# Side-chain substitutions in a minibinder against a PadR-family regulator

The target is the transcription regulator PadR N-terminal domain-containing protein.

Target sequence: MSINKYFRHTPAFILLFLAQKPAYGALLFKRLDEEMPFNLIDTPALYRALNSLEKEGAIEAYWDTSEPGPAKKWYQITQKGMEKLSVLKQDIEKRKKDLDFFLETYGELQIWN

Starting binder sequence: GIEETLRTLKALEDELESLEFQILEAEARGEGESPLGRRLTSQLYDALILFTPAWDRMKRQRAALQ

Co-folded model of the target and the binder:
Amino acid sequence: MSINKYFRHTPAFILLFLAQKPAYGALLFKRLDEEMPFNLIDTPALYRALNSLEKEGAIEAYWDTSEPGPAKKWYQITQKGMEKLSVLKQDIEKRKKDLDFFLETYGELQIWN
Amino acid sequence: GIEETLRTLKALEDELESLEFQILEAEARGEGESPLGRRLTSQLYDALILFTPAWDRMKRQRAALQ
């Protein structure tokens, strides 16, 4: 976990939200920021992760011109992306165990009582 | 106030969309790693750096109206 502009689980949250429905970058950012209790993902980090996921084939882009104004770059998750999401979920489970250990150990400190 | 912040967010979104399309065009011409492609990418991230603070400012201004 990071409290700066970088968040190591950014790809997992991107894939999770895209598994629910397609989105364009700004829409995905707004959704992440509004739905995550403690969002640490800023727009540069989001777009770097989108680019990386696209290059590896975990998501694919299409351009939507159905609405007035500039075309939007929409993303959707691929089958490879769904497989990656499953692996990332397992990694998140392991990281949660480490965080639980930290909180339990912190709670056992006696020096401030 | 909030109207100015919303205009800034809209302008940044429009700029992001325009830059993303220009990058696509450059990549289609084999120019994604050229000086042009690198300049477009730099401009995209300059705009992205500005978006999050503007979004956070909008949230603060919206909360102050409640």

All structures here are predicted, and every effect is computed from the modeled interface rather than measured.

## Helix 2 against target F29 and T43

Predicted affinity for L48→M + F51→M is severely compromised relative to the starting design. In the starting binder's helix 2, L48 rests against target T43, P44 and Y47 and hydrogen-bonds to T43 through its backbone, while F51 meets target F29 and T43. With two methionines, no reliable bound arrangement emerges. Flexible chains may fit this surface less well than a branched chain and a ring, but the two effects cannot be separated.

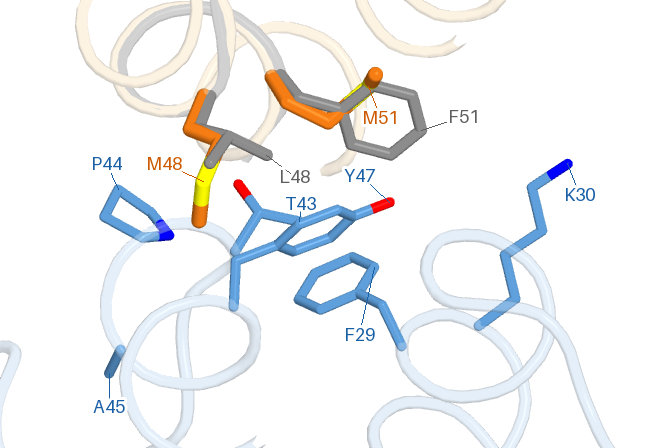
L48→M + F51→M overlaid on the earlier design's pose near target F29, T43, P44 and Y47, with old side chains gray, new ones orange and target residues blue. These views use one predicted model apiece and draw its polar contacts as dashes; the text goes by what most predictions agree on, which may be fewer bonds.

Of the starting design and the W55→Y variant, the starting design is predicted to bind far better. Binder W55, on helix 2, lies against target F29, K30 and E34 and hydrogen-bonds to target D33. The tyrosine variant cannot be placed with confidence, suggesting that a smaller ring is insufficient even when it can donate a hydrogen bond.

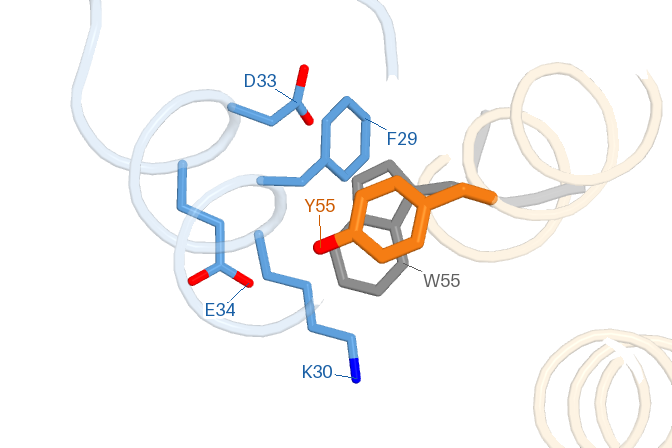
W55→Y overlaid on the earlier design's pose, with target F29, K30, D33 and E34.

Modeling suggests that W55→H greatly loosens binding, so the starting design is kept. Histidine has a ring NH, as tryptophan does, but offers much less surface to target F29, K30 and E34. The binder's placement is again uncertain, consistent with a need for the whole indole ring.

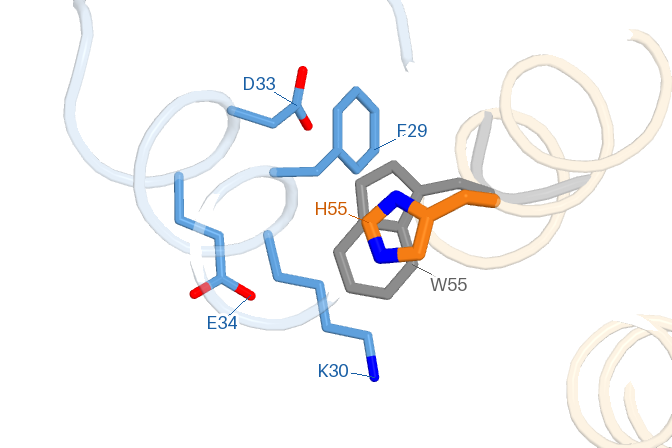
W55→H superimposed on the earlier design's pose beside target F29, K30, D33 and E34.

## Around target Y47 and the strands

Predicted affinity for L16→M is improved, and this variant becomes the best design so far. On binder helix 1, L16 only grazes target Y47, whereas methionine brushes both target A26 and Y47. Its longer reach may fill the space between them, although such faint contacts explain little.

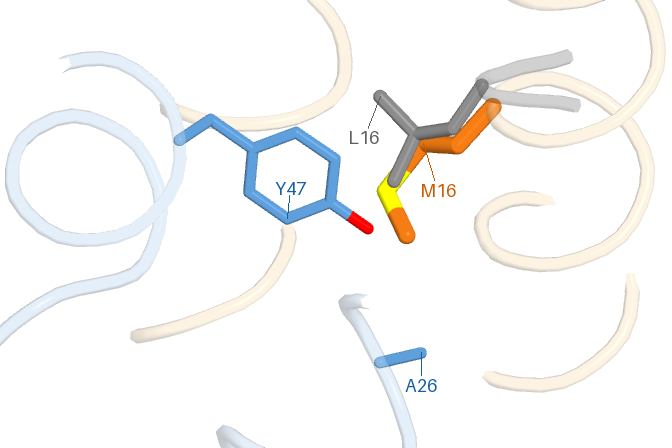
L16→M with target A26 and Y47.

Between the best design so far and its L48→A variant, the better predicted binder is the variant, which is carried forward. Alanine keeps the backbone hydrogen bond to target T43 and the contacts with T43 and P44, but gives up target Y47. On helix 1, binder D14, M16 and E20 gain contact with target P70, Y47 and K73, respectively. On helix 2, binder Y45 loses target P44 and its hydrogen bond to the target R48 backbone, and binder T52 loses target F29. The smaller side chain may let the binder settle with helix 1 closer to the target.

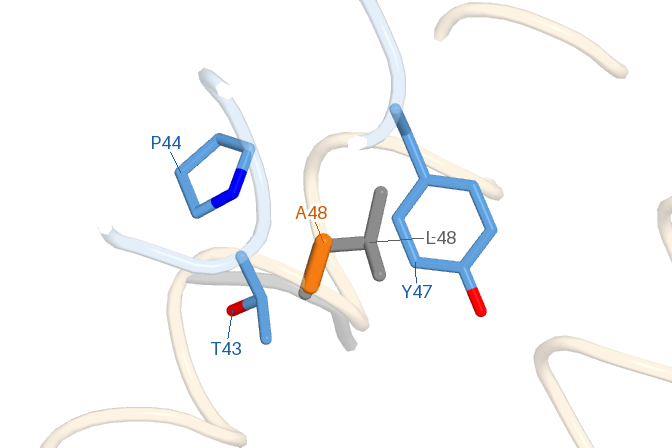
L48→A with target T43, P44 and Y47.

The modeled complex suggests that F21→W loosens binding relative to the best design so far, so phenylalanine stays. Binder F21, on helix 1, leans on target W63. Tryptophan keeps that contact and reaches target A71, while binder E20 gains a hydrogen bond to target Y75. These added contacts do not account for the decline.

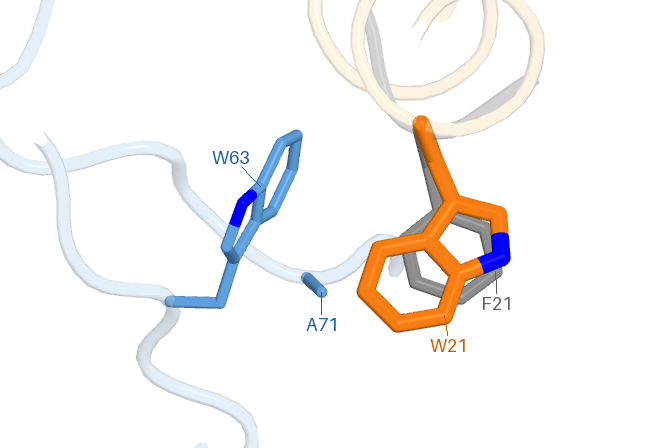
F21→W with target W63 and A71.

Computed affinity for E17→H is improved, and the substitution is retained. Binder E17, on helix 1, touches target P70 and forms a salt bridge with target K72. Histidine gives up the salt bridge but nestles against target Y24, P70 and K72. Binder E13 also gains a hydrogen bond to target Y24, while binder M16 slips off target Y47. A compact ring appears to suit this junction of loops and strand better than a charge pair does.

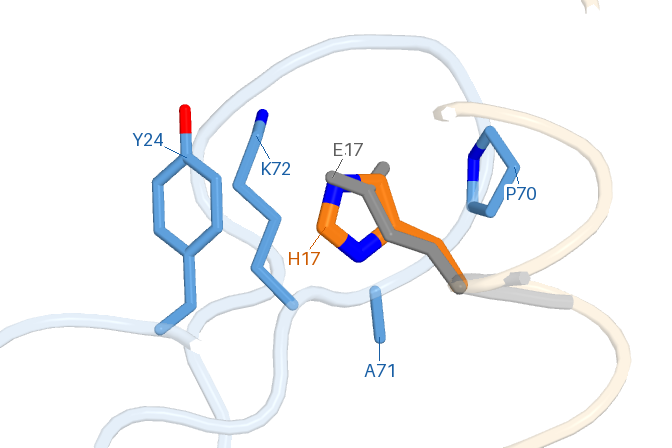
E17→H with target Y24, P70, A71 and K72.

Of the best design so far and the Y45→R variant, the former is expected to bind far better and is kept. Binder Y45, on helix 2, lies against target Y47 and R48. Arginine loses this packing and puts a positive charge beside target R48, making repulsion a likely cause.

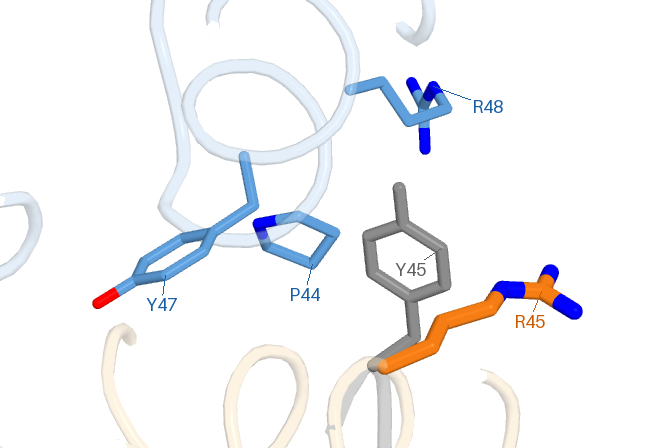
Y45→R with target P44, Y47 and R48.

The modeled complex suggests that I49→A leaves binding essentially unchanged, and it is not adopted. Binder I49, on helix 2, sits against target P44, whereas alanine only skims target T43 and P44. Binder M16 regains target Y47, which may offset the loss.

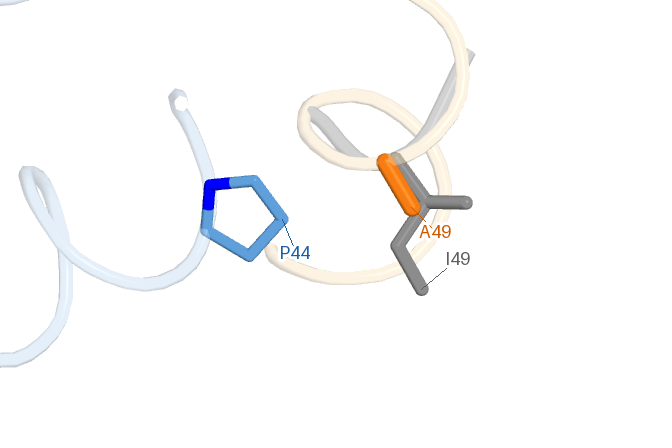
I49→A with target P44.

Predicted affinity for E20→M is severely compromised, so glutamate stays. Binder E20, on helix 1, contacts target K73, and methionine adds target Y47 and W63. Binder E13, however, trades its hydrogen bond to target Y24 and salt bridge with K30 for a salt bridge with target K72, and binder H17 leaves target P70. New packing of binder M16 on target Y47 and binder K59 on target D33 does not make up the difference. A nonpolar residue here may draw helix 1 away from a more favorable position.

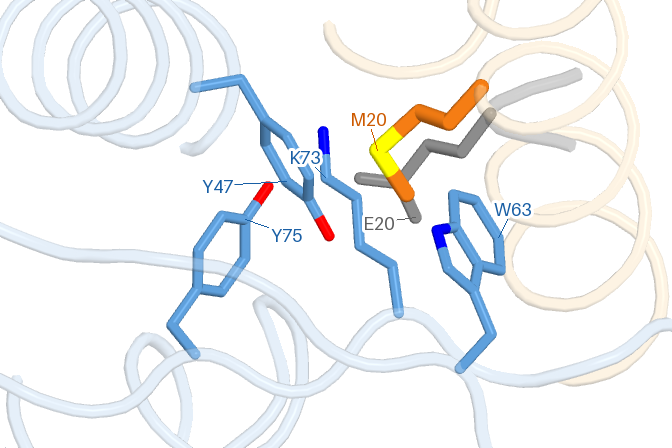
E20→M with target Y47, W63, K73 and Y75.

## Near target D33 and P70

Between the best design so far and D14→Y + W55→R, predicted binding strongly favors the former, and neither substitution is kept. Binder D14 touches target P70, and binder W55 covers target F29, K30 and E34 while hydrogen-bonding to D33. The variant yields no dependable complex. Arginine could in principle pair with the nearby acids, but the earlier substitutions at position 55 suggest that losing the indole is enough to explain the result. The effect of D14→Y is unresolved.

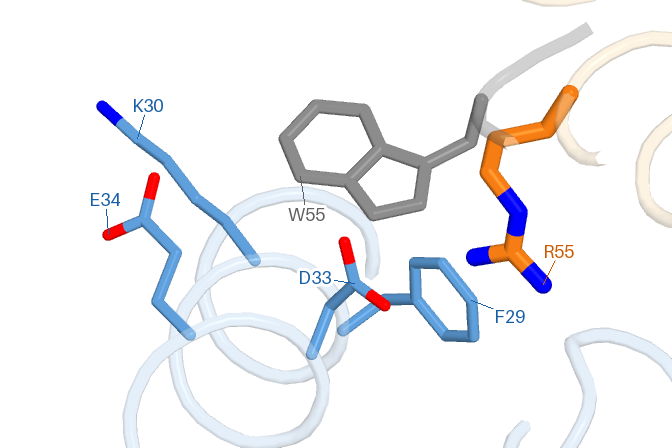
W55→R with target F29, K30, D33 and E34.

The modeled complex suggests that L24→A + D56→R tightens binding, and both substitutions are carried forward. At binder position 24, on helix 1, alanine touches target W63 as leucine does. On helix 2, binder D56 holds a negative charge near target D33, and arginine replaces that repulsion with a salt bridge. Binder M16 and E20 gain target Y47 and binder T52 regains target F29, while binder E20 leaves target K73 and binder A48 loses its backbone hydrogen bond to target T43. The charge reversal is a plausible contributor, but neither substitution is tested alone.

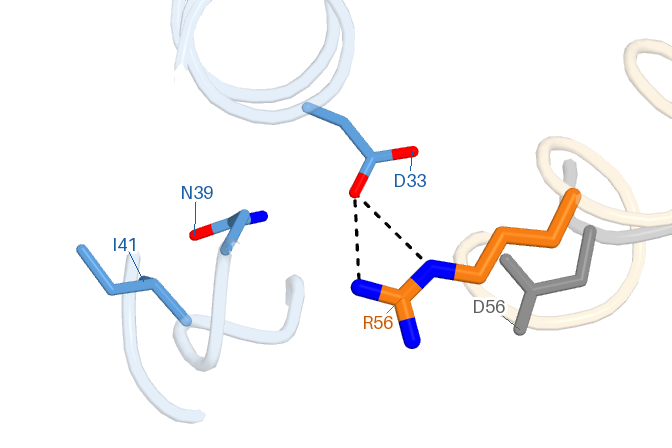
D56→R with target D33, N39 and I41.

## Across the faces of both helices

Computed affinity for A48→K is sharply reduced, so alanine stays. In the best design so far, binder A48 fits against target T43, P44 and Y47. Lysine instead meets target P70 in an altered pose, with binder L44 and Y45 losing target Y47 and binder F51 losing target T43. There is probably no room for a long, charged chain at the original site.

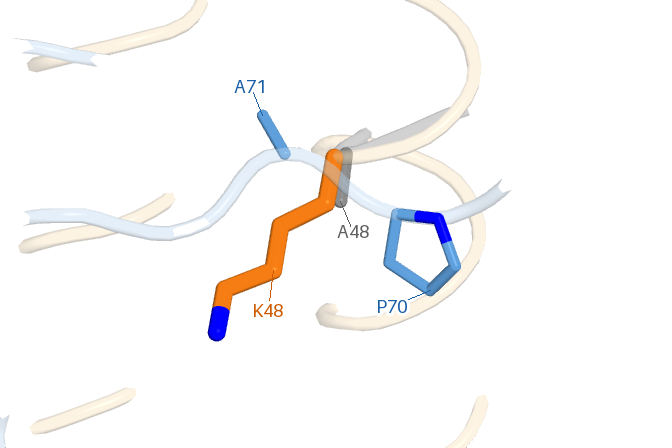
A48→K with target P70 and A71, the old binder overlaid on the new pose.

Of the best design so far and the E20→L variant, the former is by far the better predicted binder and is retained. Binder E20 now lies against target Y47, and with leucine the binder has no well-defined placement. Together with the methionine result, this suggests that the position needs a polar tip.

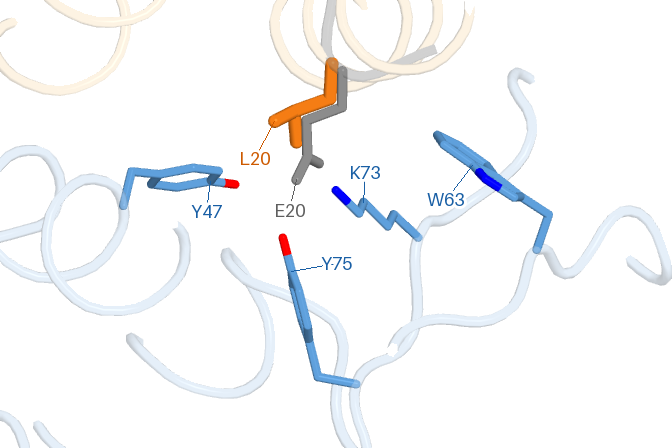
E20→L overlaid on the earlier design's pose, with target Y47, W63, K73 and Y75.

The modeled complex suggests that D14→N + F21→L makes no appreciable difference to binding, and the pair is set aside. On binder helix 1, asparagine keeps the contact with target P70 and leucine the contact with target W63. Unless their effects cancel, neither the charge at position 14 nor the ring at position 21 seems essential.

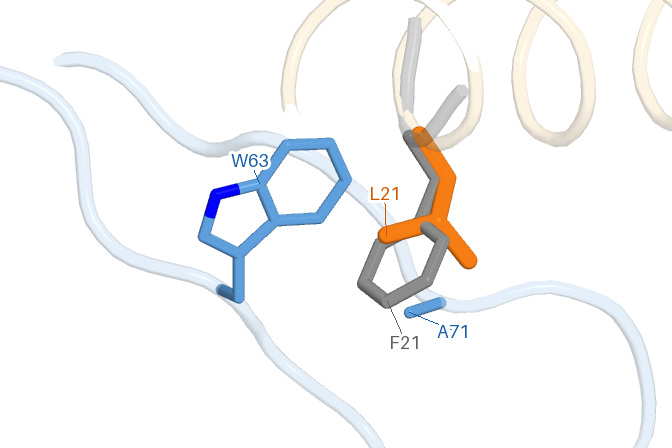
F21→L with target W63 and A71.

Predicted affinity for E20→Q is essentially unaltered, so glutamate remains. Glutamine keeps the contact with target Y47, adds target K73 and hydrogen-bonds to target Y75, without a net benefit. Since it is tolerated where methionine and leucine are not, polarity and shape probably matter more here than negative charge.

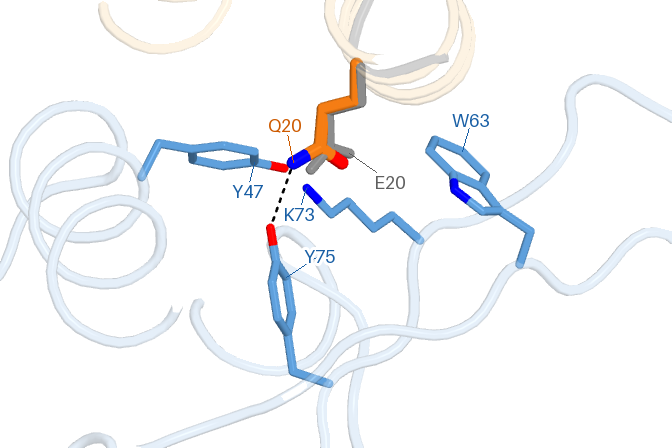
E20→Q with target Y47, W63, K73 and Y75.

Between the best design so far and F21→M + Y45→E, neither is the clearly better predicted binder, and the pair is not adopted. Methionine maintains the contact with target W63. At binder position 45, glutamate exchanges packing against target Y47 and R48 for a salt bridge with R48. The contrast with arginine suggests that a complementary charge can stand in for the ring, although Y45→E is not tested alone.

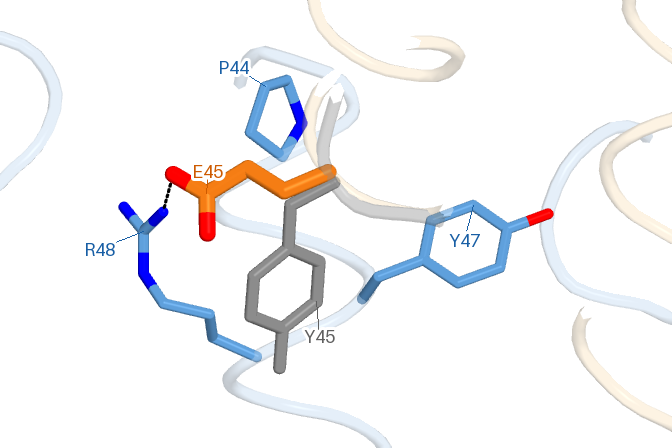
Y45→E with target P44, Y47 and R48.

The modeled complex suggests that F51→Y leaves binding about the same, and phenylalanine is kept. Both rings reach from binder helix 2 to target F29 and T43, though tyrosine loses target K30. The added hydroxyl appears to be tolerated without contributing.

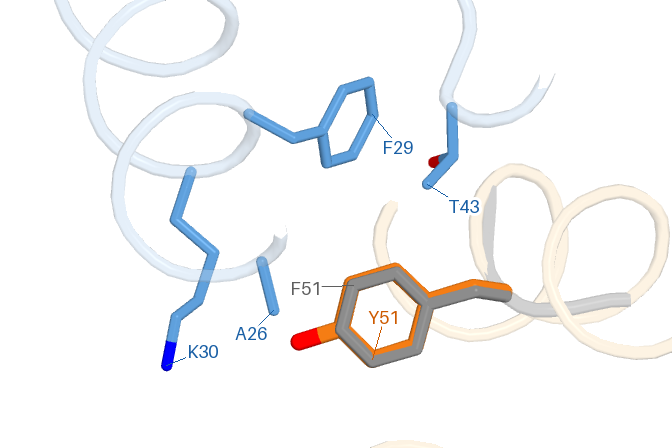
F51→Y with target A26, F29, K30 and T43.

Predicted affinity for E13→Y + W55→H is severely compromised, and neither substitution is retained. Binder E13, on helix 1, hydrogen-bonds to target Y24, touches A26 and forms a salt bridge with K30. Binder W55 spans target F29, K30, D33 and E34, with a hydrogen bond to D33. The variant cannot be positioned reliably. W55→H alone has the same effect in the starting design, so the cost of E13→Y, if any, is unknown.

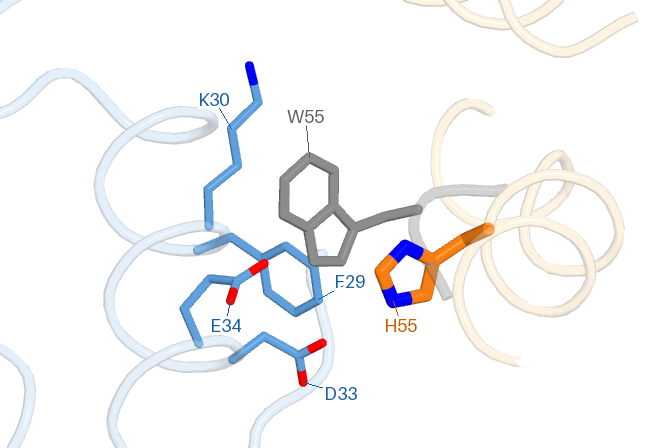
W55→H overlaid on the earlier design's pose, with target F29, K30, D33 and E34.

## The interface as a whole

The best design overall carries L16→M + E17→H + L24→A + L48→A + D56→R. Its interface is modeled with confidence, and it is predicted to bind far better than the starting design.

Final binder sequence: GIEETLRTLKALEDEMHSLEFQIAEAEARGEGESPLGRRLTSQLYDAAILFTPAWRRMKRQRAALQ

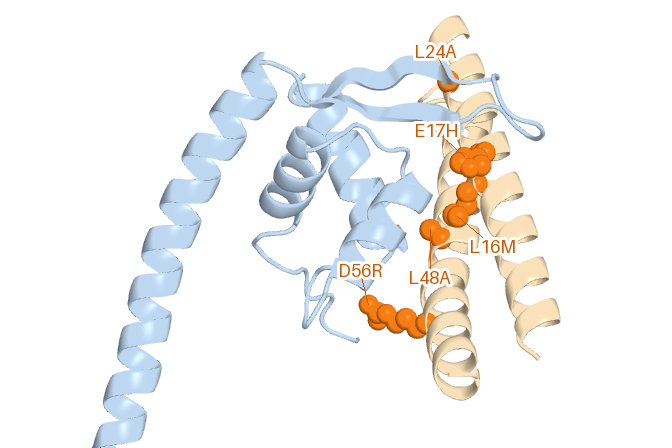
The final complex, with the target pale blue, the binder pale orange and the side chains that differ from the start as orange spheres.

On binder helix 2, the predictions favor tryptophan at position 55 against target F29, K30, D33 and E34, an aromatic ring at 51, and a small residue at 48 against target T43, P44 and Y47. Binder T52 hydrogen-bonds to target T43 but is never varied. Positive charge appears to suit the target's acidic patch, where binder R56 and K59 pair with target D33 and binder R62 with target E34. Facing target R48, binder position 45 takes tyrosine or, apparently, glutamate.

On binder helix 1, the predictions favor methionine at 16 beside target Y47, histidine at 17 among target Y24, P70 and K72, and glutamate or glutamine at 20, with binder E13 linking target Y24 and K30. Target W63 is covered by a medium-sized nonpolar residue at binder position 21, and alanine seems sufficient at 24. The models argue against replacing binder W55, and against lysine at 48, arginine at 45, nonpolar side chains at 20, tryptophan at 21 and paired methionines at 48 and 51.